# Which side chains suit the first helix of a bacterial response regulator domain?

What is the target? It is a response regulatory domain-containing protein from Bacteria; the sequence may be one domain of a longer protein. Domains of this family typically act as switches in bacterial signalling, controlled by phosphorylation of an aspartate.

Target: METSPKSILIIDDEEAIVLLLTTIFGLYGYTSHSCTQPLHAFRMAEELKPDLIILDIAMPEKDGYEICVELKASPSTRNIPIIMLTALALNQDRRKGLEAGADGFVFKPFDPQVVMAEIGRLLS

Where does the binder sit? The site is largely a helix whose exposed face offers A16, I17, L19, L20, T23, I24, G26 and L27. E15 lies at the start of this helix, E14 in the loop before it, and P109 and F110 in a separate loop nearby. Most of this surface is nonpolar, with acidic residues at one edge.

What is the binder? It is a nanobody, a single antibody domain that reaches its target mainly through three loops, CDR1 to CDR3. Its residues are numbered sequentially along the chain shown, not by an antibody scheme.

Starting binder: QVQLQESGGGLVQAGGSLRLSCAASGHTYGIEVIGWFRQAPGKEREFVGAILWSNGRTSYADSVKDRFTISRDNAKNTVYLEMNNLKPEDTAVYYCAAVQLTSTPSGRYKLYLYWGQGTQVTVSS

This is the structural model for those sequences.
Amino acid sequence: METSPKSILIIDDEEAIVLLLTTIFGLYGYTSHSCTQPLHAFRMAEELKPDLIILDIAMPEKDGYEICVELKASPSTRNIPIIMLTALALNQDRRKGLEAGADGFVFKPFDPQVVMAEIGRLLS
Amino acid sequence: QVQLQESGGGLVQAGGSLRLSCAASGHTYGIEVIGWFRQAPGKEREFVGAILWSNGRTSYADSVKDRFTISRDNAKNTVYLEMNNLKPEDTAVYYCAAVQLTSTPSGRYKLYLYWGQGTQVTVSS
């Protein structure tokens, strides 16, 4: 008997990334939800209570660092692991993400195996 | 520049079957994923299923798992959606979408998303 699949919320305004990640996660037995509107991200995370969040950094109107801080400040969402997606390999991006409370990092474009390994690490 | 053309939609009675096609043409090098989405009247577009181009493995939404099958014909750059045991709630416009990864001269990568024009599927009770 199989338990309910773990759910992942993808917060990224790029539909191409969302489609690619949804496909990969489905192959590994996860359920995916997506949020392409950064201003709705916090509410959506509260309502869905996903097991893990994939969070893009560079988004219009509200960047991933701001969303990460908001999620980690709220009792309802602070325990949800957050992996940040970045197109930038600068040390300052990693430092800012860690200061915002991020639990992991993956660069775009990404190797599916690297993404899944980081998810596995954070979900134990 | 990828062009996607869906075909095979139509009217079918509940319990019936349809096969949709998505033909990809134009500059198709670098396609990573082709997926199917659907949009019923008054509802948001929802994921149906997708096929990973490199190895042909497929993923499906829970609502269509066991009833729908995605396959491809490598020689024709065409992806199929076989829909069996159709229900009235499957009524929607069905779209295919493609994600293409391209490299730039600087060695950077860019992802592009292309949509087809859609094909109507209507399932009568």

How does it begin? In CDR1, V33 lies against L19, L20 and T23 of the target. In CDR2, A50 and S59 meet T23, and R57 rests on L27. In CDR3, V99 and L113 cover the start of the helix, L111 meets I17, and L101 and Y109 reach P109. The framework residues F37 and F47 add contacts with L19.

How firm is all this? Every structure and every outcome here is a model's prediction, and no experiment has checked any of them.

## 1. What if S59 becomes glutamate and Y109 becomes leucine?

The substitutions are S59E in CDR2 and Y109L in CDR3. In the starting design, S59 packs against T23 and G26 of the target, while Y109 packs against P109.

Together they are expected to hurt. The model no longer settles on a dependable placement, so there are no new contacts to read. A larger, charged side chain may suit the small space beside T23 and G26 poorly, but the pair does not show which substitution does the harm. The starting design remains the best design so far.

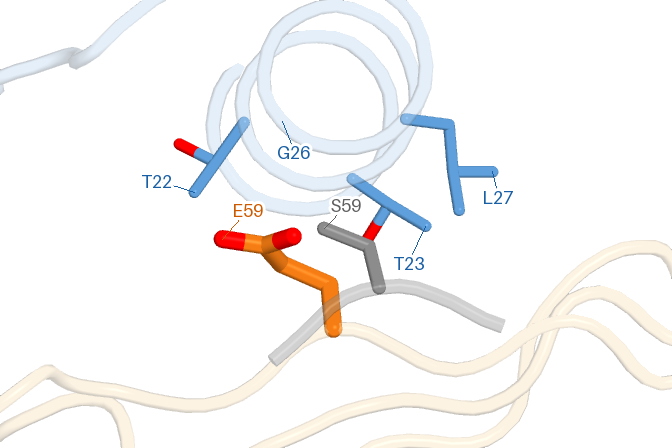
Close-up of S59E, with the old side chain in gray, the new one in orange and target residues T22, T23, G26 and L27 in blue. The close-ups each come from a single predicted structure, whose polar contacts are dashed; the text counts only contacts that most of the models share.

## 2. What if S59 becomes arginine instead?

S59R changes only this CDR2 position, where the serine lies against T23 and G26 of the target.

This substitution is expected to hurt. Here too the predicted placement becomes unreliable. Arginine is long and positively charged, so size or charge is a plausible cause, and this time no second substitution shares the blame. The best design so far keeps S59.

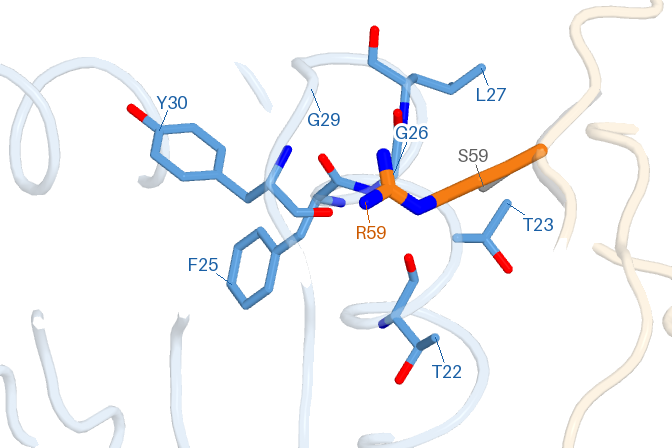
Close-up of S59R, laid onto the earlier design's pose, with target residues T22, T23, F25, G26, L27, G29 and Y30.

## 3. Can L113 be a tyrosine?

L113Y acts near the end of CDR3. The leucine it replaces packs against E15 and A16, at the start of the target's helix.

The answer is that it is expected to hurt. The model gives no trustworthy arrangement for the tyrosine. Its bulky, partly polar ring is probably a poorer match than leucine for this spot. L113 stays in the best design so far.

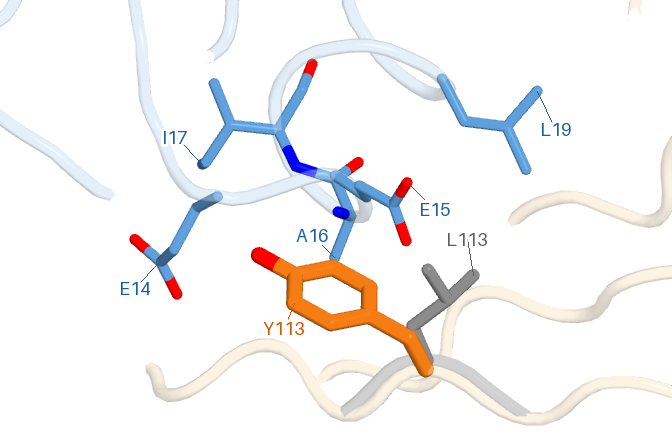
Close-up of L113Y, laid onto the earlier design's pose, with target residues E14, E15, A16, I17 and L19.

## 4. Would a much larger side chain work at V33?

V33W replaces a CDR1 valine that touches L19, L20 and T23, in the middle of the helix face.

It is expected to hurt badly. The predicted complex loses its definition, leaving no contacts for W33 that can be relied on. Tryptophan is nonpolar enough for the leucines, so its size is the likelier problem. V33 is retained.

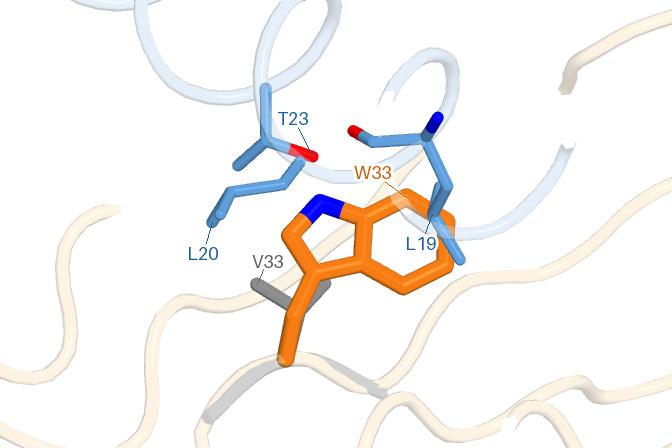
Close-up of V33W, laid onto the earlier design's pose, with target residues L19, L20 and T23.

## 5. Does a polar side chain suit position 52?

L52Q changes a CDR2 residue that makes only light contact with L27 of the target.

Even so, the substitution is expected to hurt. No reliable pose emerges for the variant. Glutamine is similar in size to leucine but polar, so a lost nonpolar match with L27 is a reasonable inference. The best design so far is still the starting one.

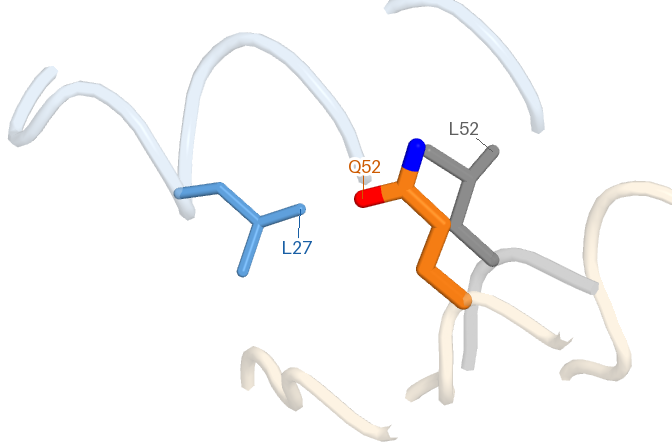
Close-up of L52Q, with target residue L27.

## 6. What if T58 becomes alanine and R108 becomes glycine?

T58A trims a CDR2 residue that grazes L27. R108G removes a long, charged side chain from CDR3, one that has no steady contact with the target.

This pair is expected to help a great deal, and it becomes the best design so far. A58 still only grazes L27, and G108 still has no steady contact. The changes appear elsewhere: the side chain of S59 gains a hydrogen bond to the backbone of T23, and K110 forms a salt bridge with the target's E14, while Y109 loses its packing on P109. These shifts may contribute to the gain, but the pair cannot divide the credit between its two substitutions.

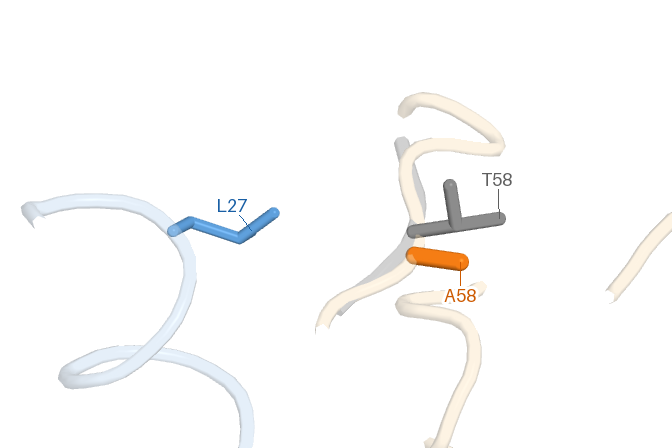
Close-up of T58A, with target residue L27.

## 7. Can G35 carry a lysine while S59 loses its hydroxyl?

The substitutions are G35K in CDR1 and S59A in CDR2. G35 lightly touches L19. S59 packs against G26 and L27, and its side chain hydrogen-bonds to the backbone of T23.

Together they are expected to hurt badly. The model cannot place this variant dependably. Alanine cannot make the serine's side-chain hydrogen bond, and lysine brings a charge close to nonpolar L19; either could matter, and the two are not separated. Both original residues stay in the best design so far.

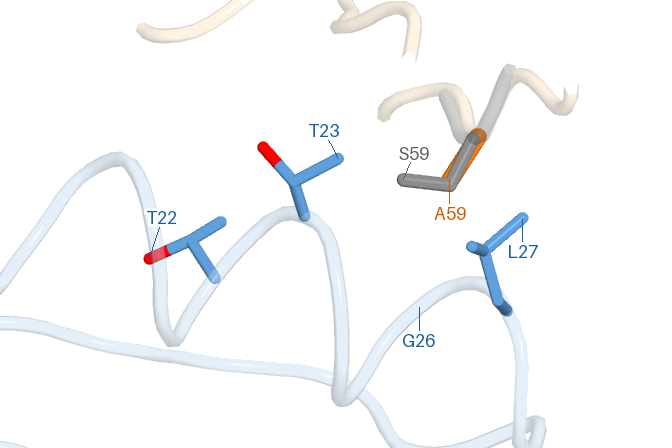
Close-up of S59A, laid onto the earlier design's pose, with target residues T22, T23, G26 and L27.

## 8. Is methionine a fair replacement for L113?

L113M returns to the CDR3 position that packs on E15 and A16, now with another nonpolar side chain.

The substitution is expected to make little difference. M113 keeps both contacts and adds one with L19, yet the extra contact brings no clear predicted gain. Leucine and methionine are both nonpolar and similar in size, which probably explains why they are interchangeable here. The best design so far keeps L113.

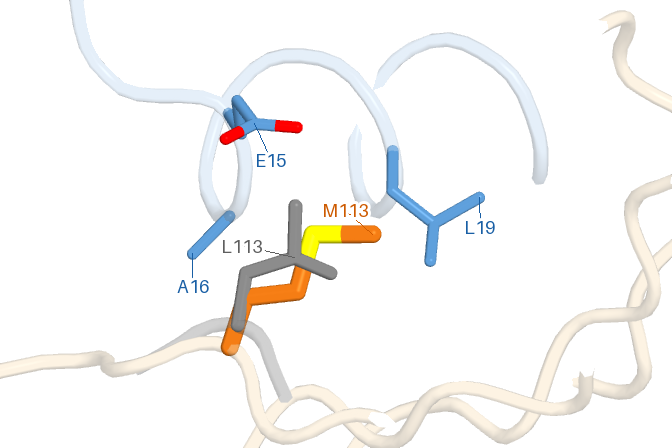
Close-up of L113M, with target residues E15, A16 and L19.

## 9. What happens if A58 goes back to threonine?

A58T reverses one of the two substitutions carried by the best design so far, leaving G108 in place. A58 lightly touches L27.

Going back is expected to hurt badly. This indicates that alanine at position 58 matters in this design, though the share owed to R108G remains open. T58 touches L27 just as lightly as A58 does, so the contacts do not explain the size of the effect. The threonine's added polarity near a leucine is one possible factor. A58 stays.

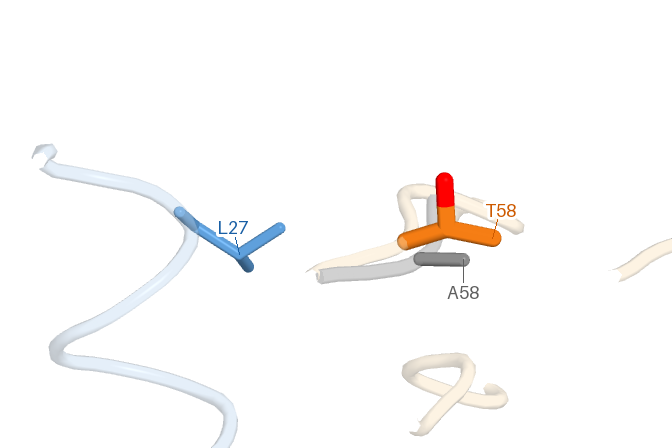
Close-up of A58T, with target residue L27.

## 10. Can L52 become tyrosine while R57 becomes asparagine?

L52Y and R57N both fall in CDR2, and both original residues pack against L27 of the target.

The pair is expected to hurt badly. Y52 and N57 both still pack on L27, so the listed contacts do not account for the drop. Nor can the blame be assigned to one of them. L52 and R57 remain in the best design so far.

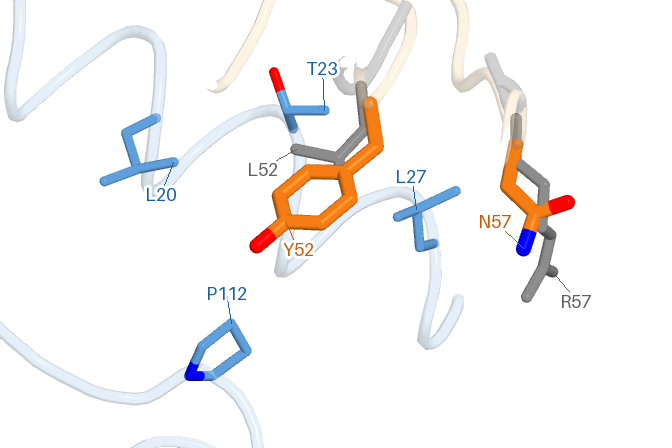
Close-up of L52Y and R57N, with target residues L20, T23, L27 and P112.

## 11. What if I51 becomes methionine and V99 becomes lysine?

I51M alters a CDR2 residue that brushes T23. V99K alters a CDR3 residue that packs against A16 and L19.

This combination is expected to hurt badly. The variant has no well-defined predicted pose. Lysine's positive charge is a poor match for A16 and L19, which makes V99K the natural suspect, but the pair leaves that unproven. The best design so far is unchanged.

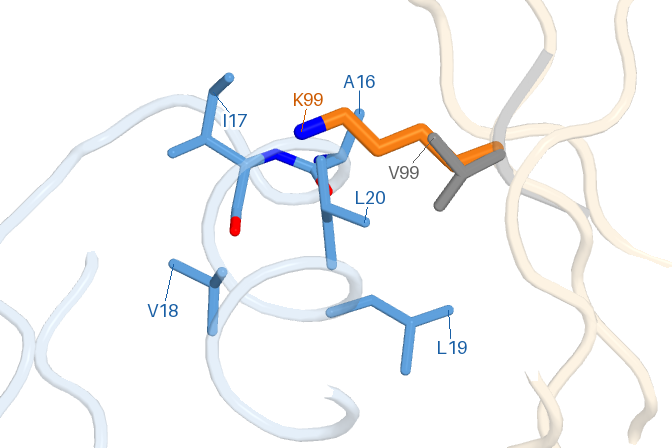
Close-up of V99K, laid onto the earlier design's pose, with target residues A16, I17, V18, L19 and L20.

## 12. What does an aromatic side chain do at L111?

L111Y is a single substitution in CDR3. In the best design so far, the leucine only skims A16, I17 and L20.

It is expected to help, and the variant becomes the best design so far. Y111 packs against I17 and L20 on the helix and also against P109 and F110 in the neighbouring loop. Its side chain hydrogen-bonds to the backbone of F110, and L101 regains its packing on P109. Tyrosine probably suits this place because it combines a broad ring with a polar hydroxyl.

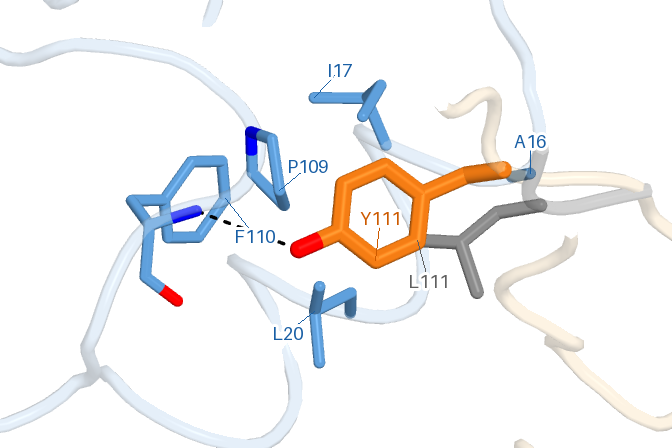
Close-up of L111Y, with target residues A16, I17, L20, P109 and F110.

## 13. What if Y111 returns to leucine and Y112 becomes glutamate?

Y111L undoes the substitution just adopted, and Y112E changes its CDR3 neighbour. Y111 packs on I17, L20, P109 and F110 and hydrogen-bonds to the backbone of F110; Y112 slightly touches A16.

Together they are expected to hurt. L111 falls back to light contact with A16, I17 and L20, and L101 loses P109 again. E112 touches A16 as lightly as the tyrosine did. The lost contacts of Y111 are a likely reason, though the added negative charge at position 112 may also play a part. Both tyrosines stay.

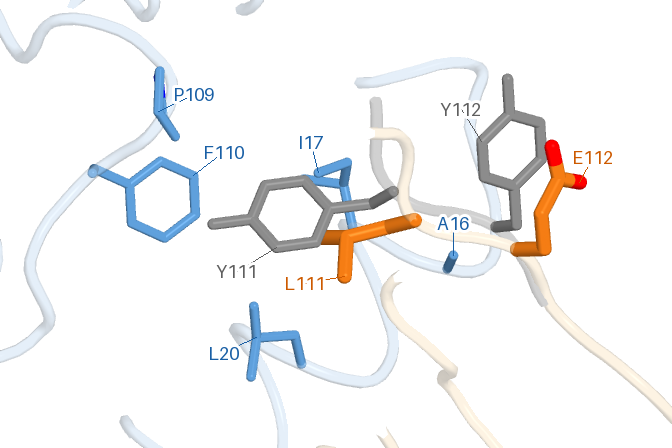
Close-up of Y111L and Y112E, with target residues A16, I17, L20, P109 and F110.

## 14. Can proline stand in for A58?

A58P tests the CDR2 position beside L27 once more. The alanine there makes only slight contact.

This substitution is expected to change little. P58 touches L27 as lightly as before. Alanine and proline are both nonpolar, whereas threonine carries a hydroxyl, so low polarity may be what this position favors. The best design so far keeps A58.

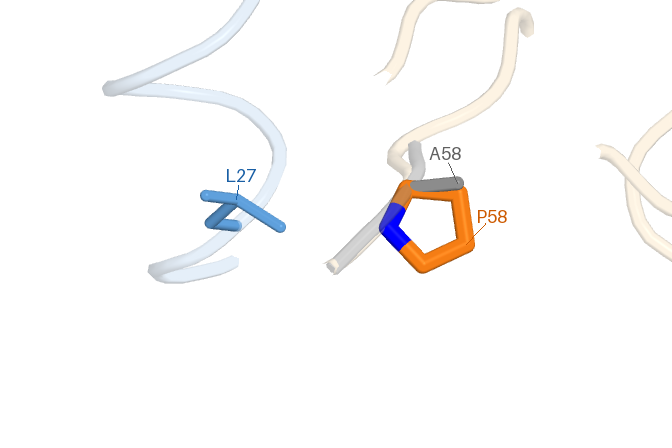
Close-up of A58P, with target residue L27.

## 15. What if I51 becomes phenylalanine and R57 becomes serine?

I51F and R57S are both in CDR2. I51 lightly touches T23, and R57 packs against L27.

The pair is expected to be roughly neutral. F51 has no steady contact with the target and S57 only brushes L27, but N55 now packs on L27. That new contact may offset what is lost, although opposing effects of the two substitutions cannot be excluded. The best design so far is not replaced.

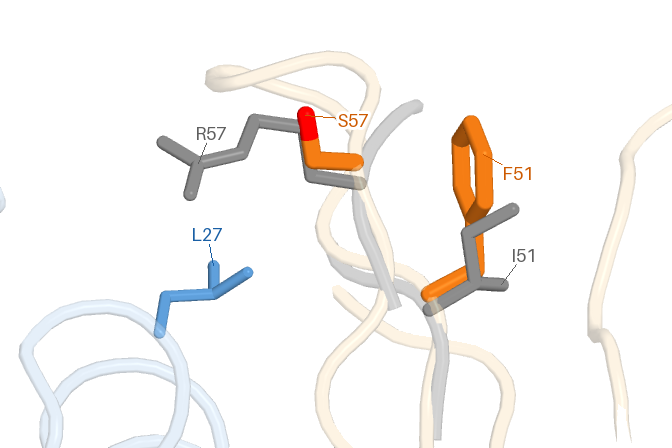
Close-up of I51F and R57S, with target residue L27.

## Which design comes out on top?

The overall best is the variant from question 12. It carries T58A, R108G and L111Y, and is expected to be far better than the starting design.

Best binder: QVQLQESGGGLVQAGGSLRLSCAASGHTYGIEVIGWFRQAPGKEREFVGAILWSNGRASYADSVKDRFTISRDNAKNTVYLEMNNLKPEDTAVYYCAAVQLTSTPSGGYKYYLYWGQGTQVTVSS

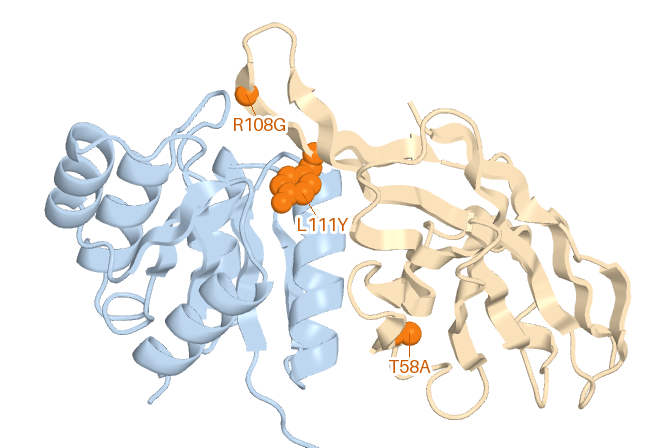
The whole final complex, with the target in pale blue, the binder in pale orange and the side chains that differ from the start as orange spheres.

## What does this target want from a binder?

Which positions carry the predicted interface? V33, F37, F47 and V99 cover L19 and its neighbours, while A50 and S59 meet T23. L52 and R57 reach L27, L113 covers E15 and A16, and L101, Y109 and Y111 reach P109. F37, F47, A50 and L101 are never varied, so their roles rest on contacts alone.

What should each position hold? The predictions favor a compact nonpolar residue at 33, where tryptophan does badly. They favor leucine or methionine at 113 over tyrosine, and leucine at 52 over glutamine. Leucine also looks safer than tyrosine there, though that substitution is tested only alongside R57N. At 58, alanine or proline is preferred to threonine. At 111, tyrosine is favored for bridging the helix and the P109–F110 loop.

What about serine at 59? It is worth keeping: arginine fails there alone, and glutamate and alanine fail in pairs. Its small size and its hydrogen bond to the backbone of T23 are the likely assets.

What should be avoided? The predictions argue against bulk in the middle of the helix face and against charge beside T23 and G26. Lysine at 99 or 35 looks risky against the nonpolar helix, but neither is tested alone. Position 57 may be more tolerant, since serine there, together with I51F, costs little. The benefit of R108G remains unresolved.